User: What is the target, and where on it is the site?

Reply: It is UPF0125 protein USCGTAYLOR_01621 from Gammaproteobacteria, possibly just one domain of it. The modelled site combines helical segments with neighbouring loops. All structures and changes in binding here are computed, not measured.

User: The target sequence is: MEPGGNASVAIRVAYSTREEQVIIELSVPHGTTIQEAIQRSGILNRYPDIDLRRQGVGVFGQARALDYCPRTGDRIEIYRPLVLDPKEARRKRKKSI

The starting antibody Fv, numbered sequentially along each chain, is: VH: QVQLQESGPGLVKPSETLSLTCAVSGYSIKKNSDWGWIRQPPGKGLEWIGSIFHSGTTYYNPSLKSRVTISVDTSKNQFSLKLSSVTAADTAVYYCAGVVGKKTYLDNWGQGTLVTVSS VL: QSVLTQPPSVSAAPGQKVTISCSGSSSNIGFYPVSWYQQLPGTAPKLLIYDNSKRPSGIPDRFSGSKSGTSATLGITGLQTGDEADYYCGTPDLGGADVFGGGTKLEIK

Co-folded model of the target and the binder:
Amino acid sequence: MEPGGNASVAIRVAYSTREEQVIIELSVPHGTTIQEAIQRSGILNRYPDIDLRRQGVGVFGQARALDYCPRTGDRIEIYRPLVLDPKEARRKRKKSI
Amino acid sequence: QVQLQESGPGLVKPSETLSLTCAVSGYSIKKNSDWGWIRQPPGKGLEWIGSIFHSGTTYYNPSLKSRVTISVDTSKNQFSLKLSSVTAADTAVYYCAGVVGKKTYLDNWGQGTLVTVSS
Amino acid sequence: QSVLTQPPSVSAAPGQKVTISCSGSSSNIGFYPVSWYQQLPGTAPKLLIYDNSKRPSGIPDRFSGSKSGTSATLGITGLQTGDEADYYCGTPDLGGADVFGGGTKLEIK
């Protein structure tokens, strides 16, 4: 990274278990995808049971595609293996139960 | 290099259970991976049957899930498919396939084995 | 019925270009990267494109992929008779499934 450049974004990657919430801060090049950011964070080594083929991700409670490019200040959340439709999450599906 | 090889009977009678095994070489199935079964009826497209994650968690095609069991034998580095109550509609080439590491695509496929359901 | 929609066939002459479309939904293509698989006659599927547009080692750059919204496209330029195959798109689905298109048969005239 060059000093004073705007080529990078400062982000966080978060994962919650029943015992703890882990938040990893990192700086990534502009244009880095969520998938790449998660891989660079090392969180998959810490939690080897995370399976991005089966689990969704989001930013500030909104589901995002794995090829979404986060912006500075974004907190990427890895969801536990629950089925989430982004539209259904916004419609408060859980409240109707 | 990861290699997958299906084995099992090529002929199964209607109403019986189809049983296949996939031997994995070049990778331990206990490691971070996802293994599964895909089938292809003659002249038709690919249909995902189900998968087993290295933790033992299984995912099944909803249209088949009442009839499908996928399991792992870690001592033999193998995983298996059982499909119960078969009919002629279950005649297909059965592929085992998998994902090594933390990928979202199937990078390893077996060569496939034809299973015919007939009297 | 496949979860992802592809045209059943496309055809072109050697040297020409084709595109193969793949249409899905917000829970699959809209959420996960798309992969493409080539199935030559009598063989198992082989990974052709991953992460929407990346090629595994050994796949020539005349194969390309892209994704927009809930749709993906495979492009093949400089068509050769050896490209005659079935092509499938695939991706995970938020429900925990792997989903595929119905396949597209490429015929080289």
């Amino acid at each position: 990274m060059e000093p004073g450049g705007n080529a990078s974004v400062a982000i966080r990657v978060a994962y919650s278990t029943r015992e703890e919430q882990v938040i990893i801060e990192l700086s990534v090049p502009h244009g880095t995808t969520i998938q790449e950011a998660i891989q660079r964070s090392g969180i998959l080594n810490r939690y080897p049971d995370i399976d991005l083929r089966r689990q969704g991700v989001g930013v500030f409670g909104q589901a995002r595609a794995l090829d979404y490019c986060p912006r500075t200040g974004d907190r990427i959340e890895i969801y536990r293996p629950l089925v989430l439709d982004p539209k259904e999450a916004r419609r408060k599906r859980k409240k109707s139960i | 290099q990861v290699q997958l090889q299906e084995s099992g009977p090529g002929l199964v009678k209607p109403s019986e259970t189809l049983s296949l095994t996939c031997a994995v070489s070049g990778y331990s199935i206990k490691k971070n991976s996802d293994w599964g079964w895909i089938r292809q009826p003659p002249g038709k497209g690919l249909e995902w049957i189900g998968s087993i994650f290295h933790s033992g968690t299984t995912y099944y095609n909803p249209s088949l899930k009442s009839r499908v069991t996928i399991s792992v034998d870690t001592s033999k580095n193998q995983f298996s498919l059982k499909l119960s109550s078969v009919t002629a509609a279950d005649t297909a080439v059965y592929y085992c396939a998998g994902v090594v590491g933390k990928k979202t695509y199937l990078d390893n496929w077996g060569q496939g084995t034809l299973v015919t359901v007939s009297s | 019925q496949s979860v992802l929609t592809q045209p059943p066939s496309v055809s072109a002459a050697p040297g020409q270009k084709v595109t193969i479309s793949c249409s899905g939904s917000s829970s699959n293509i809209g959420f996960y990267p798309v992969s493409w698989y080539q199935q030559l006659p009598g063989t198992a599927p082989k990974l052709l494109i991953y992460d929407n547009s990346k090629r595994p080692s050994g796949i020539p750059d005349r194969f390309s992929g892209s994704k927009s919204g809930t749709s993906a496209t495979l492009g093949i330029t400089g068509l050769q008779t050896g490209d005659e195959a079935d092509y499938y798109c695939g991706t995970p689905d938020l429900g925990g499934a792997d989903v595929f298109g119905g396949g597209t048969k490429l015929e080289i005239k």

Each trial edits the best design so far, the parent. Would a variant with VH p.Ser51Arg and p.Tyr105Phe plus VL p.Tyr32Asp and p.Leu94Ala outcompete it?

Reply: The starting design has no reliable pose, so the old residues have no assignable contacts. The variant is predicted to lose. It also lacks a reliable pose, and no single edit can be blamed.

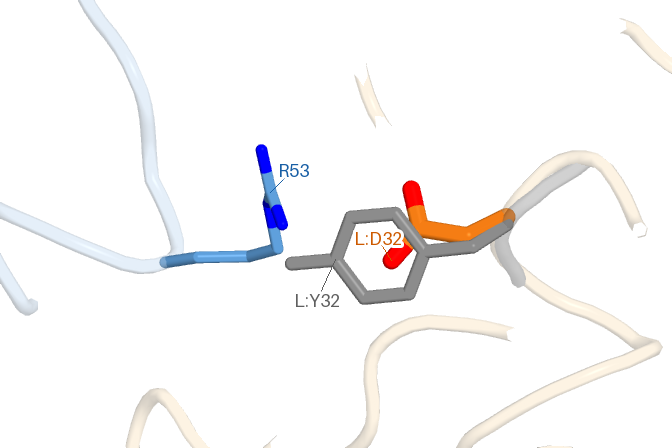
VL p.Tyr32Asp near target Arg53, the old binder overlaid on the new pose, with the old side chain gray, the new one orange and target residues blue. Throughout, dashed lines are the polar contacts of just the one model drawn; the text counts only contacts that most of the models share.

User: Following VH p.Phe53Tyr, p.His54Asn and p.Thr104Gly plus VL p.Phe31Gly, how does binding compare?

Reply: These loop residues have no known partners either. Predicted binding is worse than the parent's. The pose stays uncertain, so contacts offer no explanation.

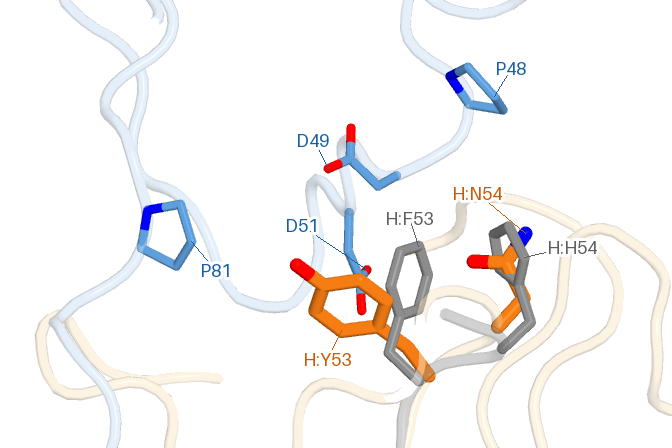
VH p.Phe53Tyr and p.His54Asn with target Pro48, Asp49, Asp51 and Pro81, the old binder overlaid on the new pose.

User: If the parent acquires only VL p.Phe31Asp, in CDR-L1, which way would binding move?

Reply: Phe31's contacts are unknown, and the prediction is downward. No dependable pose emerges, though trading a ring for a small charged group may remove useful packing surface.

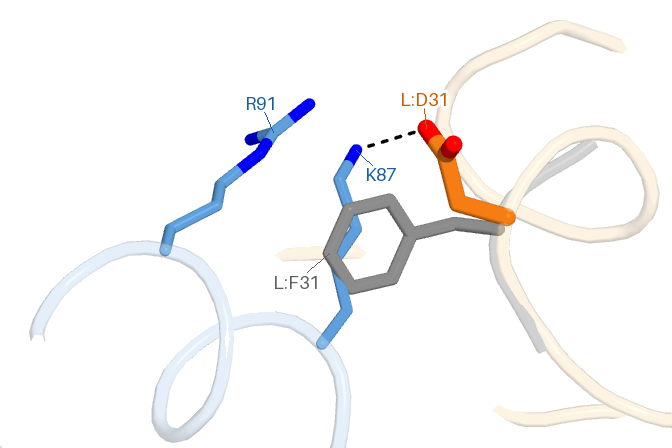
VL p.Phe31Asp with target Lys87 and Arg91, the old binder overlaid on the new pose.

User: Is VL p.Tyr32Asn, next door, a stronger or weaker binder?

Reply: Tyr32 likewise has no established partner. The variant is predicted to be about on par, and still cannot be placed reliably. The tyrosine ring apparently contributes little here.

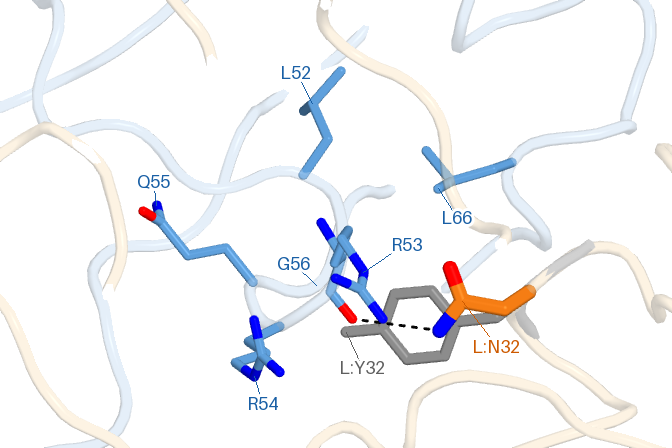
VL p.Tyr32Asn with target Leu52 through Gly56 and Leu66.

User: Would VH p.Tyr59Ile with VL p.Phe31Tyr, p.Pro92Ser and p.Leu94Val outcompete the parent?

Reply: None of the old residues has a trustworthy contact. The model suggests it would lose. Its pose is unresolved too, and the edits' effects cannot be separated.

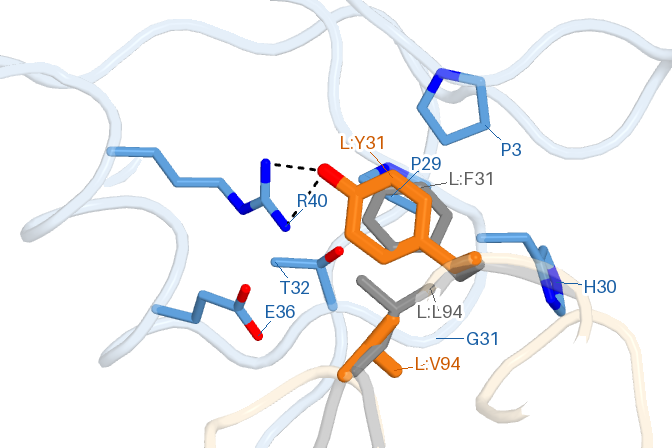
VL p.Phe31Tyr and p.Leu94Val with target Pro3, Pro29 through Thr32, Glu36 and Arg40, the old binder overlaid on the new pose.

User: How does the binder compare after VL p.Tyr32Ile?

Reply: Starting again from the unplaced Tyr32, predicted binding is better, and this becomes the parent. A credible pose appears, with Ile32 grazing target Arg53 and Leu66. A nonpolar side chain may suit that spot, though such light contact hardly explains the gain.

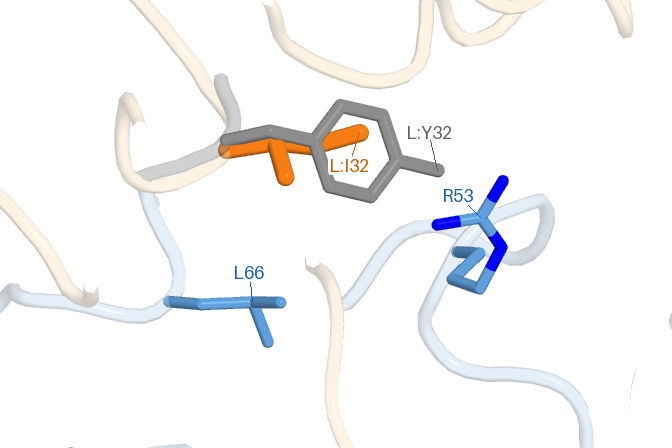
VL p.Tyr32Ile with target Arg53 and Leu66, the old binder overlaid on the new pose.

User: Suppose that parent acquires VL p.Asp51His. Where does binding go?

Reply: Asp51, in CDR-L2, only brushes target Gln35. Predicted binding goes sharply downward, and the pose becomes uncertain. That faint contact doesn't account for it; perhaps the aspartate supports the surrounding loops.

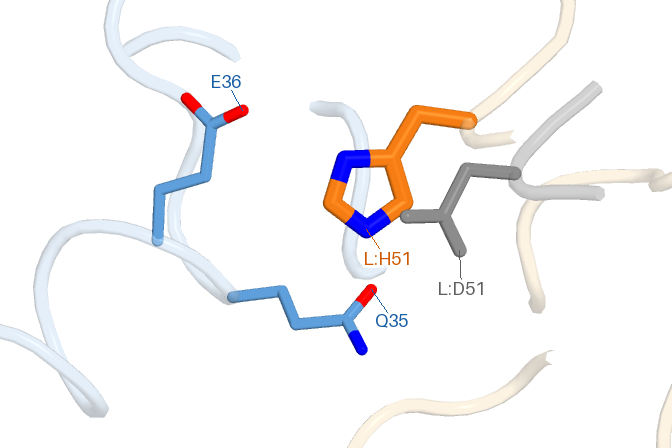
VL p.Asp51His with target Gln35 and Glu36.

User: Is VH p.Ser55Ala stronger or weaker?

Reply: Ser55, in CDR-H2, makes marginal contact with target Asp49. The variant is predicted to be much weaker, with no reliable pose. The hydroxyl may help shape the loop, but the contacts leave the size of the loss unexplained.

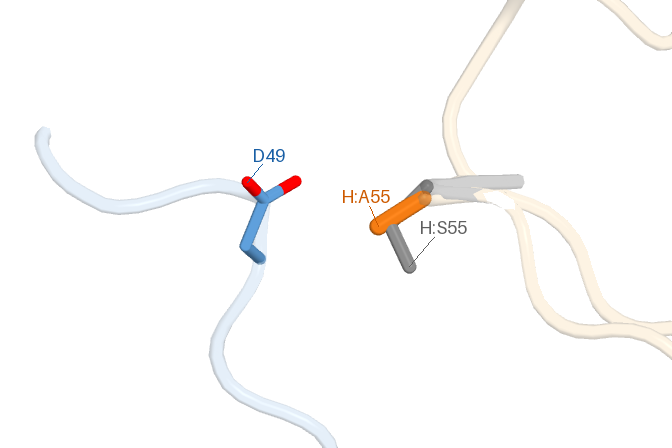
VH p.Ser55Ala with target Asp49, the variant overlaid on the earlier design's pose.

User: Would VH p.Thr104Ile outcompete the parent?

Reply: Thr104, in CDR-H3, rests against target Arg53 and hydrogen-bonds to it through the binder's backbone. The prediction is yes, and the edit is kept. Ile104 preserves those interactions and also reaches target Gln35 and Leu52, while VL Phe31 gains contact with target Ala65. Isoleucine keeps threonine's branched shape and probably buries more nonpolar surface.

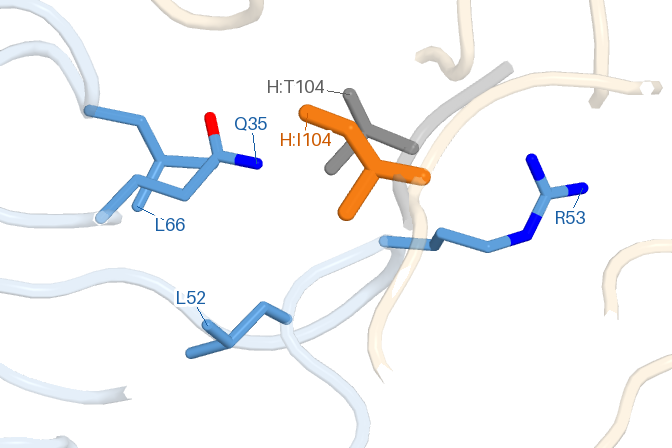
VH p.Thr104Ile with target Gln35, Leu52, Arg53 and Leu66.

User: Following VH p.Tyr59Gln, how does binding compare?

Reply: Tyr59, in CDR-H2, lies against target Arg54. Modelled binding is far worse, and the variant has no settled pose. Aromatic rings pair well with arginine's flat, charged end, which glutamine probably cannot match.

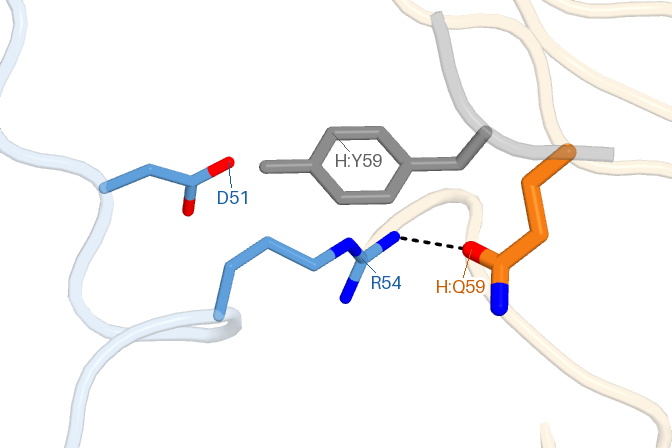
VH p.Tyr59Gln with target Asp51 and Arg54.

User: What direction would binding take with VH p.Asp34Tyr plus VL p.Pro33Gln, p.Asn52Asp and p.Leu94Val?

Reply: VH Asp34 forms salt bridges with target Arg53 and Arg54, despite sitting near the like-charged target Asp51. In VL, Pro33 contacts target Leu66, Asn52 hydrogen-bonds to target Asp67, and Leu94 skims target Arg54 through Gly56. The predicted move is steeply downward, with no dependable pose. Lost salt bridges and a new acid facing Asp67 are plausible causes, but neither is isolated.

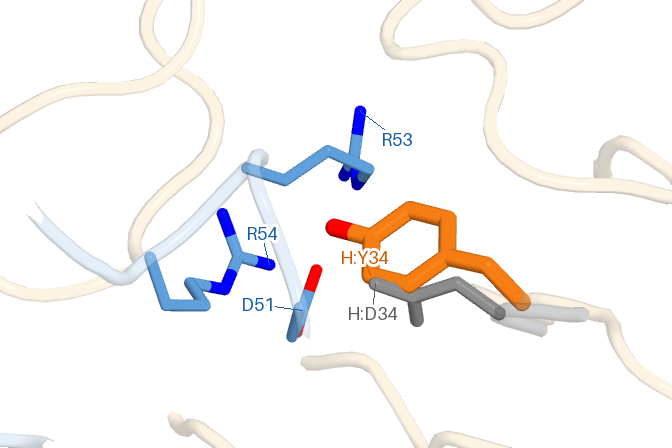
VH p.Asp34Tyr with target Asp51, Arg53 and Arg54, the variant overlaid on the earlier design's pose.

User: Does VH p.Tyr59Met make a stronger or weaker binder?

Reply: This again replaces the ring against target Arg54. The prediction is much weaker, and the pose is lost. A flexible nonpolar chain seems no better a substitute than a polar one.

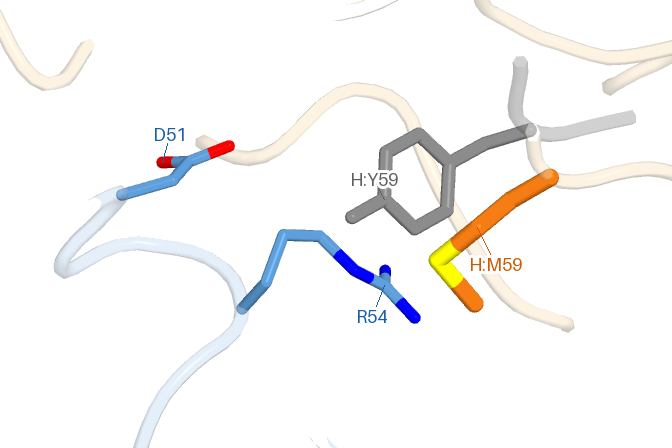
VH p.Tyr59Met with target Asp51 and Arg54.

User: Could VH p.Ile104Ser outcompete the parent?

Reply: Ile104 nestles against target Gln35, Leu52 and Arg53, with a backbone hydrogen bond to Arg53. The variant is expected to lose badly, and cannot be placed reliably. Serine could still offer that backbone bond, so the missing nonpolar bulk is the likely cause.

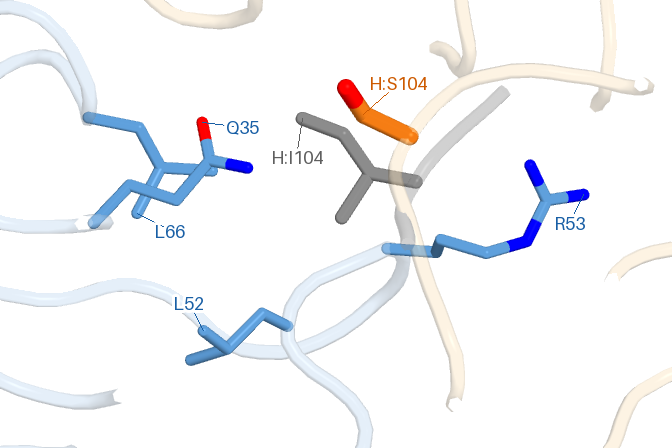
VH p.Ile104Ser with target Gln35, Leu52, Arg53 and Leu66.

User: How does the binder compare following VH p.Tyr59Trp?

Reply: The contact at stake is again with target Arg54. Predicted binding is comparable, so the parent keeps tyrosine. Trp59 also lies against Arg54. Together with glutamine and methionine, this suggests that an aromatic face matters, while a larger one adds nothing.

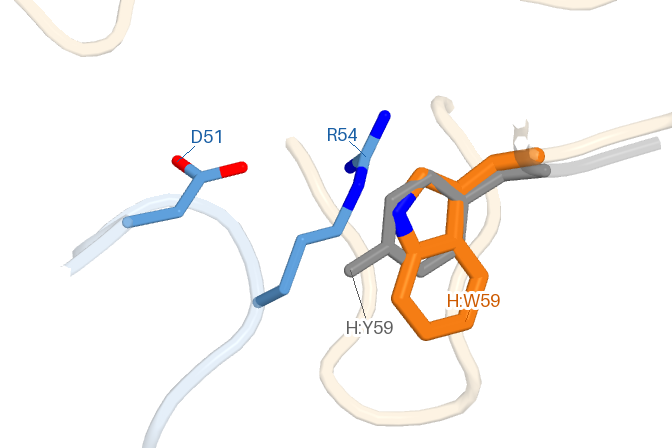
VH p.Tyr59Trp with target Asp51 and Arg54.

User: If the parent takes on VH p.Val99Tyr, which way does binding move?

Reply: Val99, in CDR-H3, sits against target Arg53. Predicted binding falls a long way, and no reliable pose remains. Tyrosine may be too bulky for the space around this arginine.

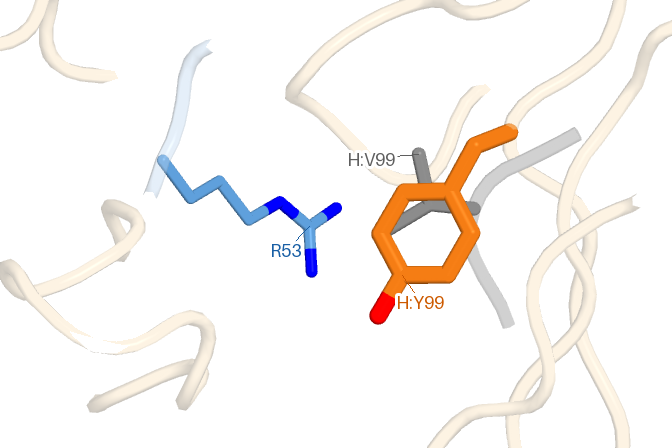
VH p.Val99Tyr with target Arg53.

User: Is VL p.Pro33Leu stronger or weaker?

Reply: Pro33, in CDR-L1, touches target Leu66. The variant is predicted to be much stronger and becomes the parent. Leu33 spans target Gln35, Leu66 and Asp67, and VL framework Lys67 now meets target Asp67. VH Ile104 gives up target Gln35, and VL Phe31 gives up target Gly56. Leucine's longer reach probably fills the space beside Leu66, and removing proline may also relax the loop.

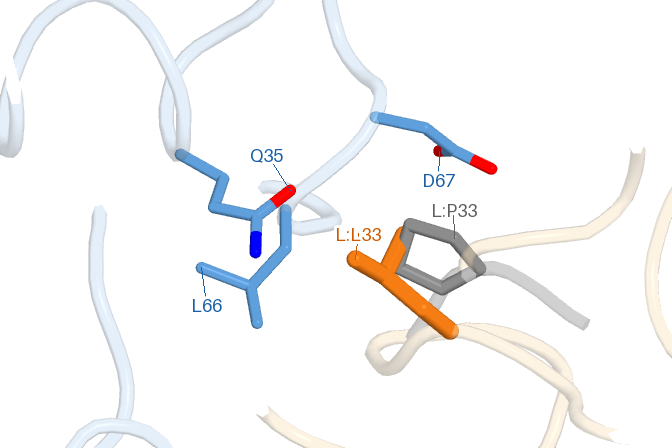
VL p.Pro33Leu with target Gln35, Leu66 and Asp67.

User: Would VH p.Leu106Ile with VL p.Ser26Gln, p.Phe31Tyr and p.Ile32Trp outcompete that parent?

Reply: VH Leu106 and VL Ser26 have no persistent target contact. VL Phe31 covers target Ala63, Arg64 and Ala65, with a backbone-to-backbone hydrogen bond to Leu66, while VL Ile32 grazes target Arg53 and Leu66. The model says yes, and all these edits carry forward.

Trp32 spreads across target Arg53 through Gly56 and Leu66. Tyr31 keeps the old contacts except Ala65, Ile106 brushes target Arg53, and Gln26 stays clear. VL Gly96 gains a backbone hydrogen bond to target Arg54, while VH Ile104 loses its bond to Arg53. Tryptophan's broad face is a plausible contributor, but no edit can be credited alone.

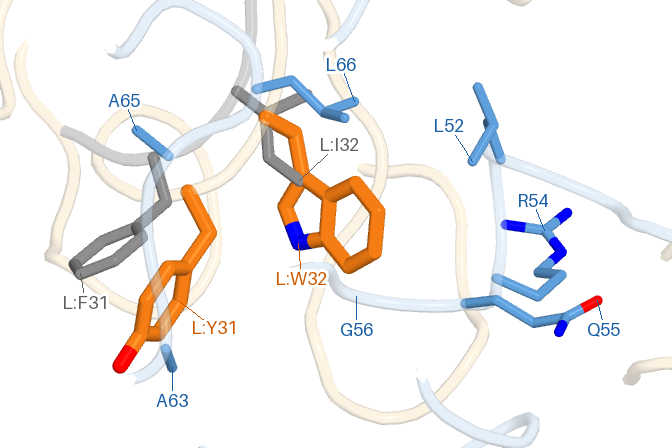
VL p.Phe31Tyr and p.Ile32Trp with target Leu52, Arg54, Gln55, Gly56, Ala63, Ala65 and Leu66.

User: Following VH p.Tyr59Lys plus VL p.Tyr31Gln, p.Leu33Pro and p.Asn52Val, how does binding compare?

Reply: VH Tyr59 lies against target Arg54 and Val83. In VL, Tyr31 covers target Ala63 and Arg64 and bonds to Leu66's backbone, Leu33 spans target Gln35, Leu66 and Asp67, and Asn52 hydrogen-bonds to Asp67. Predicted binding is far worse.

Lys59 makes no lasting contact, Gln31 keeps only the backbone bond, Pro33 reaches only Leu66, and Val52 touches Asp67 without hydrogen bonding. VH Ile104 and VL Trp32 rearrange, each gaining a hydrogen bond and shedding some earlier packing. The loss fits the single edits at VH 59 and VL 33, though the blame cannot be divided.

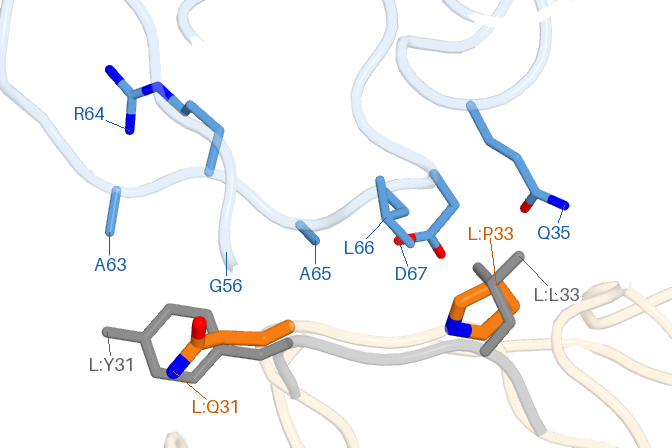
VL p.Tyr31Gln and p.Leu33Pro with target Gln35, Gly56 and Ala63 through Asp67.

User: Which design is best overall?

Reply: The one carrying VH p.Thr104Ile and p.Leu106Ile with VL p.Ser26Gln, p.Phe31Tyr, p.Tyr32Trp and p.Pro33Leu. It has a confidently modelled interface and is predicted to bind far better than the start.

Its sequence is: VH: QVQLQESGPGLVKPSETLSLTCAVSGYSIKKNSDWGWIRQPPGKGLEWIGSIFHSGTTYYNPSLKSRVTISVDTSKNQFSLKLSSVTAADTAVYYCAGVVGKKIYIDNWGQGTLVTVSS VL: QSVLTQPPSVSAAPGQKVTISCSGSQSNIGYWLVSWYQQLPGTAPKLLIYDNSKRPSGIPDRFSGSKSGTSATLGITGLQTGDEADYYCGTPDLGGADVFGGGTKLEIK

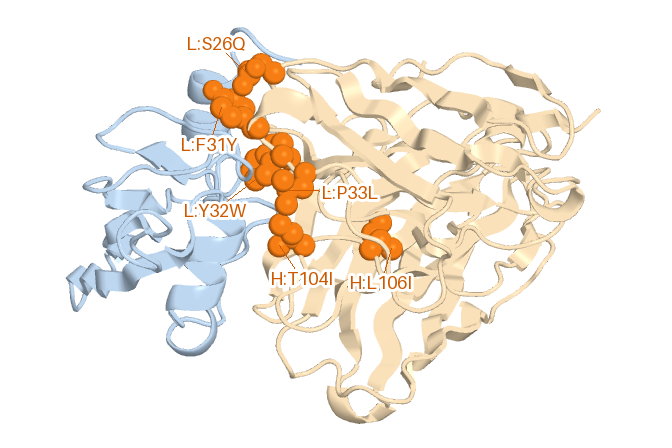
The whole final complex, target pale blue and binder pale orange, with side chains that differ from the start as orange spheres.

User: What does this target want from a binder?

Reply: The predictions favor surrounding target Arg53 and Arg54 with acids and close packing. VH Asp34 forms a salt bridge with Arg53, and VL Asp98 with both. VH Val99 and VL Pro92 flank Arg53, while VH Ser51 and the backbones of VL Gly96 and Ala97 hydrogen-bond to Arg54.

Single edits support an aromatic ring at VH 59, a compact residue at VH 99, isoleucine at VH 104 and leucine at VL 33. VL 32 favors a nonpolar side chain, with tryptophan supported only in combination, and VL 31 appears to suit a ring.

Around the rim, VH Phe53 and His54 meet target Pro48 through Asp51, and VH Lys102 meets target Gln39, Leu44 and Asn45. VL Lys54 pairs with target Glu36, and VL Asn52 and Lys67 with target Asp67.

The predictions argue against removing the ring at VH 59, adding bulk at VH 99, shrinking VH 104 or restoring proline at VL 33. They also favor keeping VH Ser55 and VL Asp51, whose faint contacts understate the computed cost of replacing them.